The site on this target, a toxin from Alphaproteobacteria, posed a problem of mixed chemistry. Nonpolar side chains from its strands and C-terminal region lay among arginines and acidic loop residues, so a binder had to cover an oily surface while accommodating charges of both signs. All structures and binding outcomes described here were computed, and no affinity measurement supports them.

Target sequence: MKTYDLTAAAEEDLRDIWRYTYETWGSDQADRYFDRIGACFDAVGEGRARSRSFDELPNDVRILRCEHHHIVWLTGDRPIIIAILHERMDFMQRLKDRF

Starting minibinder, 94 residues: MSSARAFEGFTPREREMFRALLEIFRLGREMQRAEEAGASSEELARYARILIERLEALLERYADVMETEEGRDIYLAAALFRNIYEARAMRYGR

Predicted complex (target, then binder):
């Protein structure tokens, strides 16, 4: 039984991640990477995830680094995973100094 | 003195979009203050709908900024916030 939900956008992000890792390293590595991402999701759902925030984000939004991606979720009794962003696409961090 | 460096690399159009995004952040902070002051779920949902509408309009108007890395960052930030407020709106409507 899952302790979290994913938005449609996050599901699309996950599909894109699998496709990219498959094209780059092959199916076995893509499956293993997907399993590691799944473990991070479990940590989010169980309230065990270490996280950070940005002042620009609402206070119920948290971010976790998981492997080469950042997971963004809305906190609560049943967290909602909103986005899974490659580390090179850490656009919030790059924009922060311009505020 | 450092303001010129803060805008380094932005085209005029990217700067336009970024300024609009900062105004949307201001509305988001207003929503957060209302929540902290005890605003109803209905009132918070109204904030979220306005924020979503503005973010969707921004994404539609400025889709061309994604040709550069800086524009892509601004665009993706706007898209992330749209998704955040959509998720929050769903919680207020349940």
């Amino acid at each position: 039984m899952k302790t979290y939900d994913l938005t449609a956008a996050a599901e699309e992000d996950l599909r894109d991640i699998w496709r990219y890792t498959y094209e780059t390293w092959g199916s076995d590595q893509a499956d293993r990477y997907f399993d590691r991402i799944g473990a991070c999701f479990d940590a989010v759902g169980e309230g065990r995830a270490r996280s950070r925030s940005f002042d620009e984000l609402p206070n119920d939004v948290r971010i976790l680094r998981c492997e080469h991606h950042h997971i963004v979720w809305l906190t609560g009794d049943r967290p909602i995973i909103i986005a899974i962003l490659h580390e090179r696409m850490d656009f919030m961090q790059r924009l922060k100094d311009r505020f | 003195m450092s303001s010129a460096r803060a805008f380094e690399g932005f085209t005029p159009r990217e700067r336009e979009m970024f300024r609009a995004l900062l105004e949307i952040f201001r509305l988001g902070r207003e929503m957060q203050r209302a929540e902290e002051a005890g605003a109803s779920s209905e009132e918070l949902a109204r904030y979220a709908r306005i924020l979503i509408e503005r973010l969707e309009a921004l994404l539609e108007r400025y889709a061309d900024v994604m040709e550069t890395e800086e524009g892509r960052d601004i665009y993706l930030a706007a898209a992330l916030f749209r998704n955040i407020y959509e998720a929050r709106a769903m919680r207020y409507g349940r």

In the starting model, binder helix 4 ran across the target's strands and C-terminal helix, while helices 1 and 2 and the loop between them met the end of the target chain. Each mutant was made from the current lead, the best binder so far, beginning with this design.

The first mutation was E to D at position 8, a loop residue whose backbone hydrogen-bonded to target R98. Predicted binding was essentially unchanged, and the starting design remained the lead. D8 kept the bond, which presumably depended little on side-chain length because it came from the main chain.

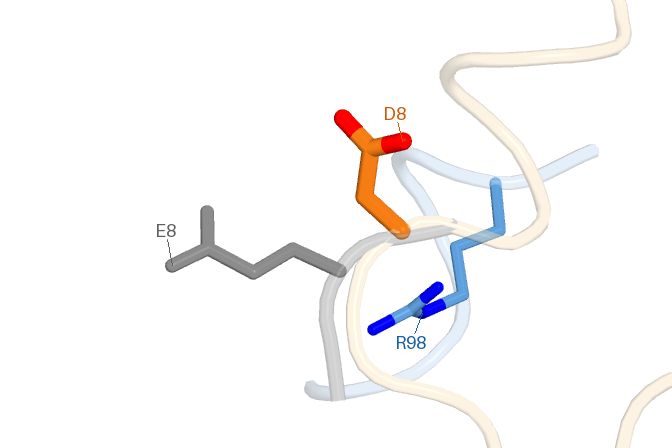
E to D at position 8 near target R98, with the old binder laid onto the new pose (old side chain gray, new one orange, target residues blue). The close-ups each come from a single predicted structure, whose polar contacts are dashed; the discussion ignores those that don't recur across predictions.

In helix 4, L to M at position 80 replaced a leucine that rested against target F91. The mutant scored below the current lead and was set aside. Methionine reached target V72 and M92 as well as F91, so wider contact did not mean a better fit. Its flexible chain may have been more costly to hold in place than leucine's.

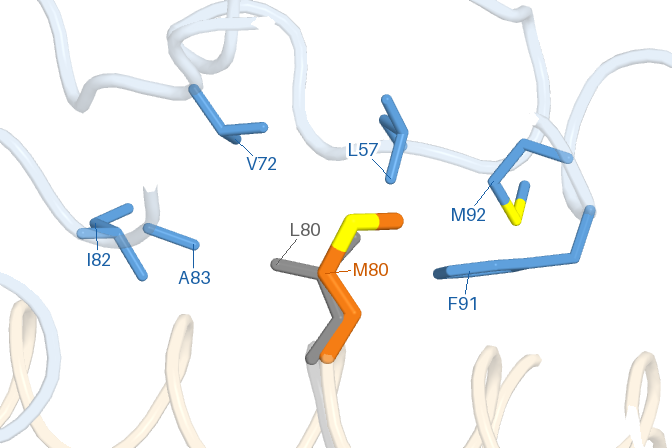
L to M at position 80, with target L57, V72, I82, A83, F91 and M92.

The mutation F to S at position 10 removed an aromatic ring that lay against target R98 from the binder loop. Predicted affinity fell. Serine made no lasting contact, and the backbone hydrogen bond from binder E8 to that arginine disappeared too. A nonpolar side chain here probably helped to position the arginine against the loop.

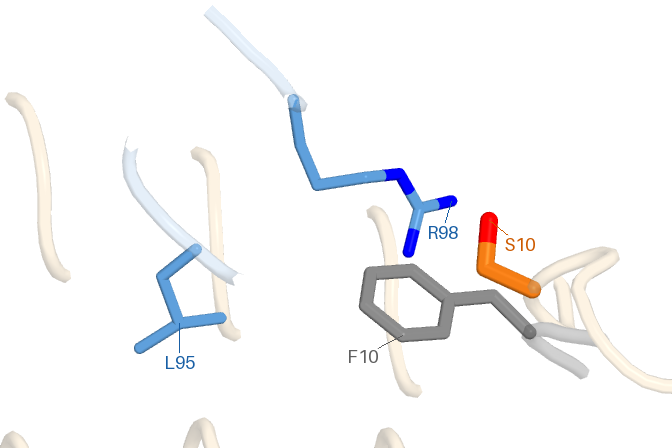
F to S at position 10, with target L95 and R98.

In helix 2, F to I at position 18 altered a residue touching target R98 and F99. This was predicted to be damaging. Isoleucine retained only F99; binder A6 lost its backbone hydrogen bond to target R98, and binder F25 lost contact with target F99. Binder N83 gained a hydrogen bond to the target I82 backbone, which apparently could not offset the shorter side chain's lost reach.

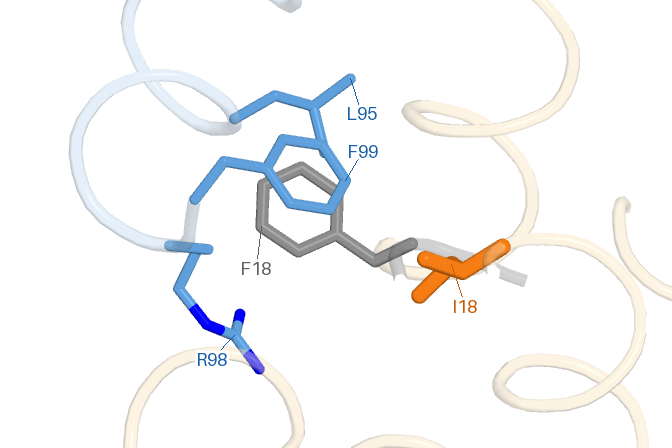
F to I at position 18, with target L95, R98 and F99.

The leucine beside target F91 was changed again, by L to H at position 80. Predicted binding was greatly reduced. The complex could not be modelled reliably, so no new contacts could be assigned. A polar imidazole ring was probably ill suited to such nonpolar surroundings.

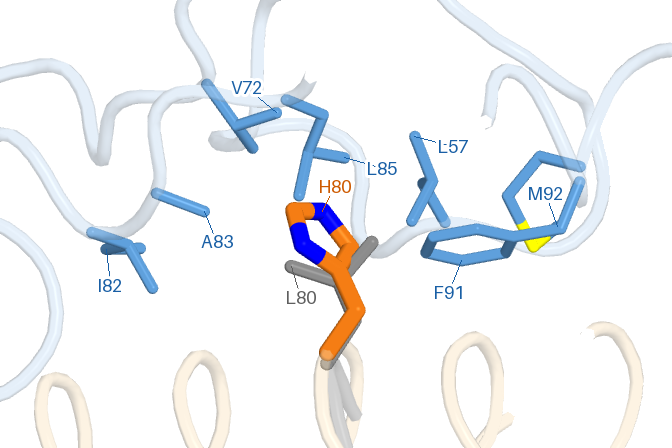
L to H at position 80, laid onto the earlier design's pose, with target residues including V72, L85, F91 and M92.

A double mutant combined I to L at position 74 with R to H at position 91, both in helix 4. Binder I74 only grazed target L95, whereas binder R91 lay along target L74 and I80 and hydrogen-bonded to the backbone of target T75 and R78. The pair underperformed the current lead in silico. The new leucine remained peripheral, and histidine kept only the contact with target L74. Losing a long, positively charged side chain may have mattered, but the two mutations were not separated.

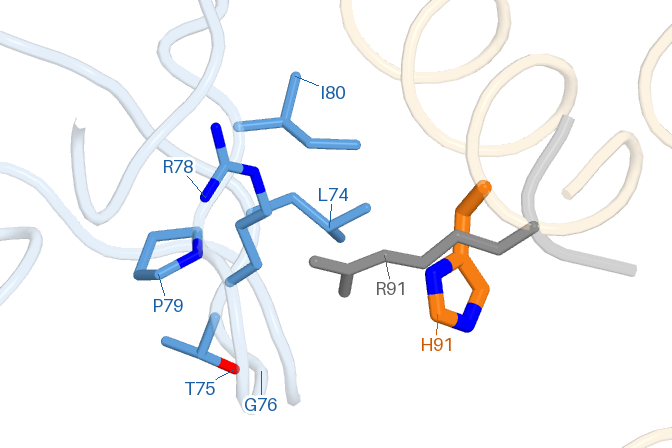
R to H at position 91, with target L74, T75, R78 and I80.

Next came F to L at position 25, where the helix 2 phenylalanine met target F99. Predicted affinity rose, and this mutant became the current lead. Leucine touched the same target residue, so the contacts did not explain the gain, although a smaller side chain may have fitted more easily.

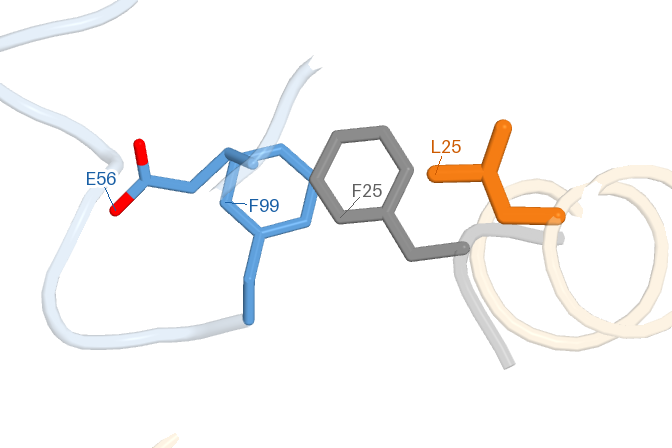
F to L at position 25, with target E56 and F99.

On that background, D to V at position 73 replaced a helix 4 aspartate that contacted target F91 and L95 and formed a salt bridge with target R94. The mutant scored far below the current lead. Valine touched only R94. Among other shifts, binder E70 formed salt bridges with target R94 and R98, while binder A87 lost contact with target I82. The new ion pairs seemingly could not replace an aspartate that supplied both charge pairing and close packing.

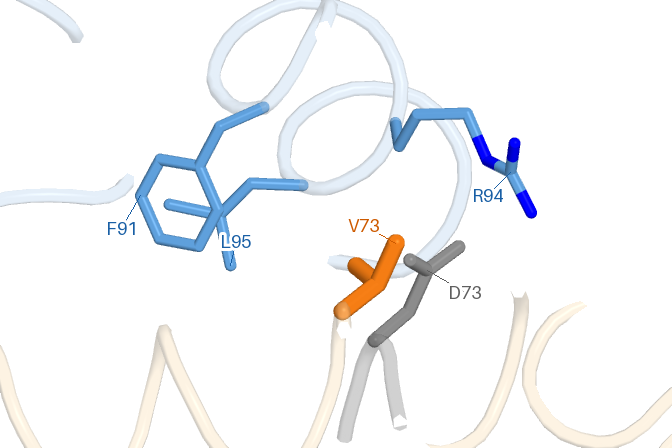
D to V at position 73, with target F91, R94 and L95.

Another mutant paired E to D at position 36, in helix 2, with A to L at position 87, in helix 4. The glutamate had scarcely reached target N59, while the alanine sat against target I80 and I82. Predicted affinity fell sharply. D36 remained marginal, and L87 met target T7 and I82. Contacts around target R98 and F99 were also rearranged, including loss of the hydrogen bond from binder A6. Added bulk may have displaced the binder, though this pair alone could not establish the cause.

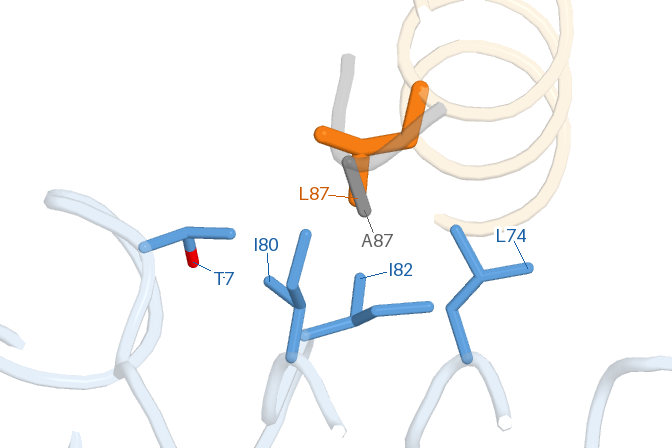
A to L at position 87, with target T7, L74, I80 and I82.

The mutation R to K at position 91 exchanged the arginine that touched target L74 and I80 and bonded to the backbone of target T75 and R78. It was predicted to be tolerated, and the lead stayed as it was. Lysine kept only the target L74 contact, just as histidine had. The hydrogen bonds therefore appeared dispensable, at least while a long cationic side chain remained.

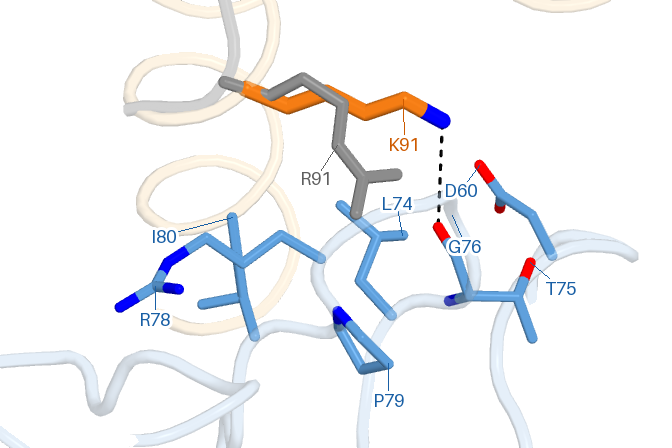
R to K at position 91, with target D60, L74, T75, R78 and I80.

Two mutations were then made together: F to T at position 7, in helix 1, and N to V at position 83, in helix 4. The phenylalanine had only brushed target R98, and the asparagine target A9 and I82. Predicted binding was reduced. Both replacements made the same faint contacts, which left the decline unexplained and attributable to neither mutation alone.

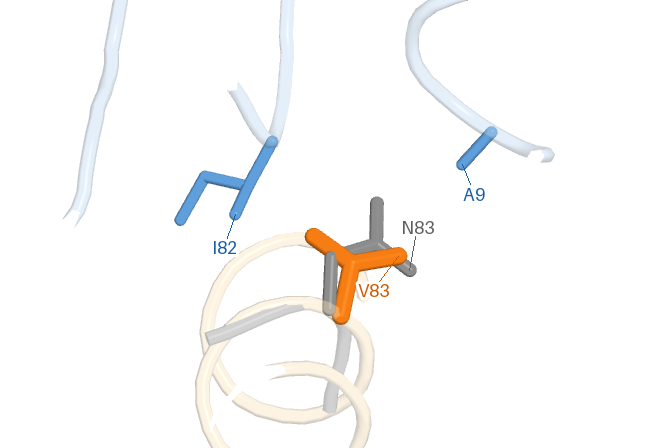
N to V at position 83, with target A9 and I82.

With F to Q at position 10, the loop ring against target R98 gave way to an amide. The mutant scored below the current lead. Glutamine found no stable partner, and binder A6 and E8 both lost their backbone hydrogen bonds to the arginine. Together with the serine result, this suggested that extra length could not make up for polarity here.

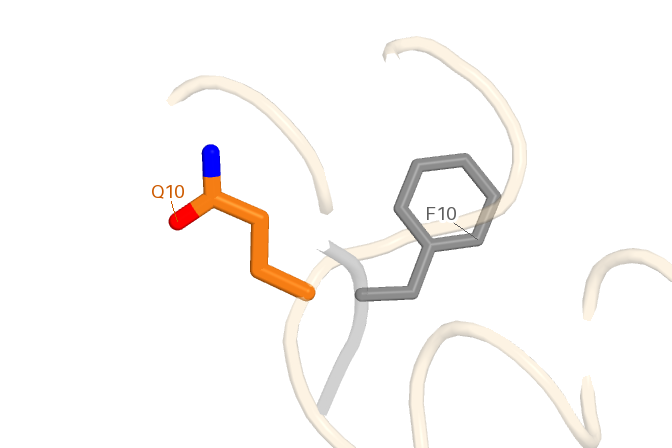
F to Q at position 10, with the old binder laid onto the new pose and no target residue near enough to draw.

The mutation A to L at position 87 was also made alone, replacing the methyl group that faced target I80 and I82. It was predicted to be severely damaging. Leucine touched both isoleucines and target T7. Some contacts formed elsewhere, but binder L22 and L25 parted from target F99, and binder D73 from target L95. Leucine thus caused a large decline without the position 36 mutation, probably by preventing helix 4 from sitting close to the strands.

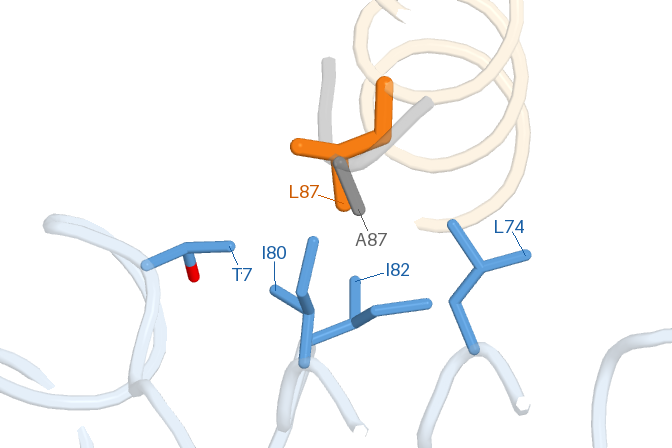
A to L at position 87 as a single mutation, with target T7, L74, I80 and I82.

The next mutant carried F to L at position 10 and R to L at position 88. The phenylalanine lay against target R98, and the helix 4 arginine touched target L74 and formed a salt bridge with target D60. This combination outperformed the current lead in silico, and both mutations were carried forward. L10 kept the contact with target R98, and L88 kept that with target L74 but lost the salt bridge. Nonpolar packing appeared sufficient at both positions, although neither mutation could be credited separately.

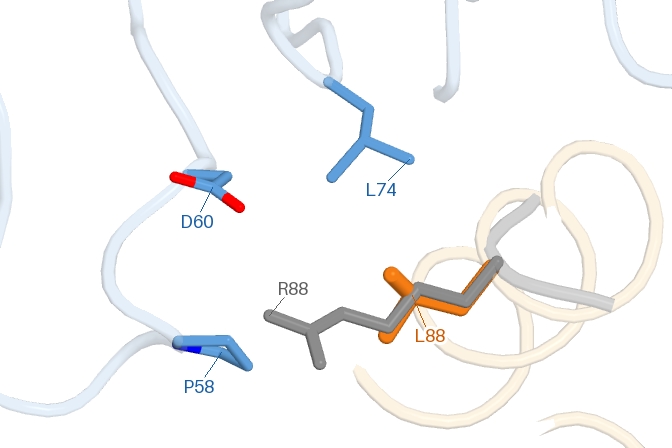
R to L at position 88, with target P58, D60 and L74.

The newly placed leucine against target L74 was then replaced, by L to Y at position 88. Predicted binding improved, making this mutant the current lead. Tyrosine contacted target P58, D60 and L74 and hydrogen-bonded to D60, while binder M90 gained contact with target L6. The ring likely covered more of the nonpolar surface while its hydroxyl gave the aspartate a polar partner.

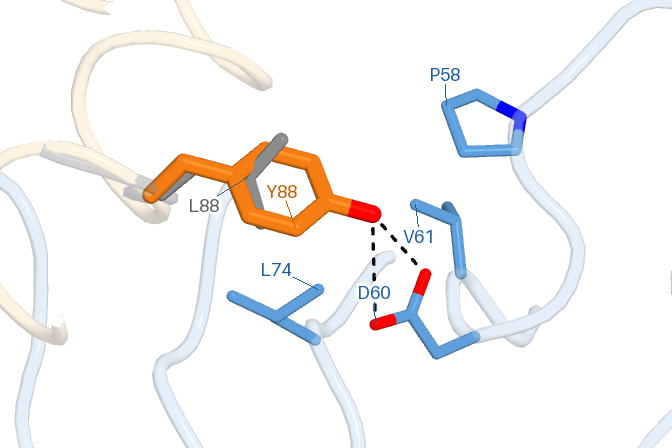
L to Y at position 88, with target P58, D60, V61 and L74.

A further mutant joined D to M at position 73 with R to V at position 91. The aspartate had paired with target R94 and touched target F91 and L95; the arginine had touched target L74 and bonded to the backbone of target T75 and R78. Predicted affinity fell steeply. Methionine contacted target F91 and R94 without a salt bridge, and valine hardly reached target L74 and I80. Binder E70 again paired with target R94 and R98. The result resembled the earlier loss of the aspartate, but shortening position 91 may also have contributed.

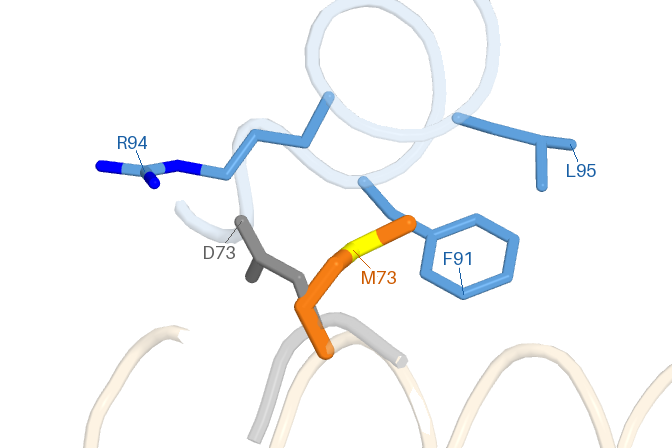
D to M at position 73, with target F91, R94 and L95.

In helix 4, E to F at position 86 replaced a glutamate that touched target T7 and hydrogen-bonded to the target A8 backbone. The mutant scored about level with the current lead and was not adopted. Phenylalanine made no persistent contact, and binder M90 lost target L6, suggesting that these interactions contributed little.

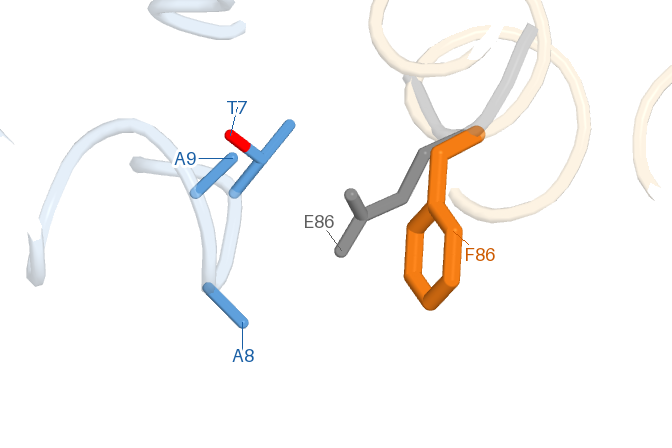
E to F at position 86, with target T7, A8 and A9.

The mutation E to R at position 69 reversed the charge of a helix 4 residue in slight contact with target R94. Predicted binding was about the same, and the lead was retained. R69 lay against the target arginine despite their like charges, perhaps because solvent screened the repulsion.

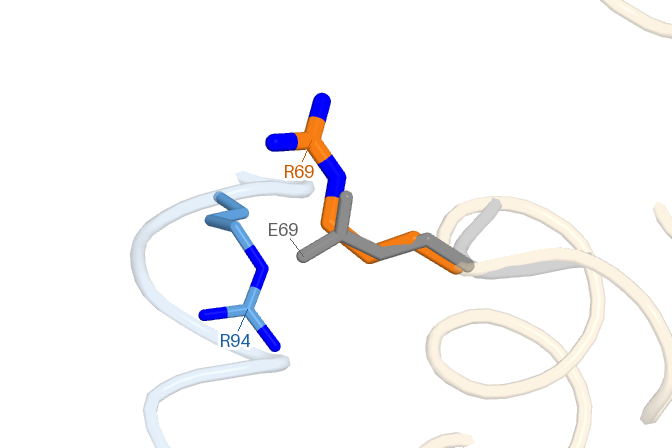
E to R at position 69, with target R94.

The best design overall carried F to L at position 10, F to L at position 25 and R to Y at position 88. It scored far above the starting design, and its interface was predicted with confidence.

Final sequence: MSSARAFEGLTPREREMFRALLEILRLGREMQRAEEAGASSEELARYARILIERLEALLERYADVMETEEGRDIYLAAALFRNIYEAYAMRYGR

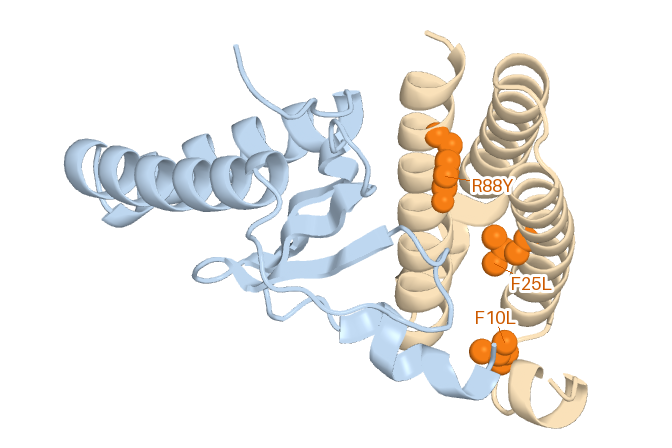
The final complex, with the target pale blue, the binder pale orange and the side chains that differ from the start as orange spheres.

Taken together, the predictions favored a closely seated helix 4. Its key positions were an aspartate at 73 to pair with target R94, a leucine at 80 against target F91 and M92, and a small alanine at 87 over target I80 and I82. Tyrosine was preferred at 88, where it could both cover target P58 and L74 and hydrogen-bond to target D60, and either arginine or lysine served at 91. Around target R98 and F99, the models favored nonpolar binder residues: leucine or phenylalanine at 10, phenylalanine at 18 and leucine at 25. Binder positions 69 and 86 each tolerated the one substitution tried. The choices to avoid, by these predictions, were polar residues at 10, isoleucine at 18, nonpolar replacements at 73, methionine or histidine at 80, and added bulk at 87.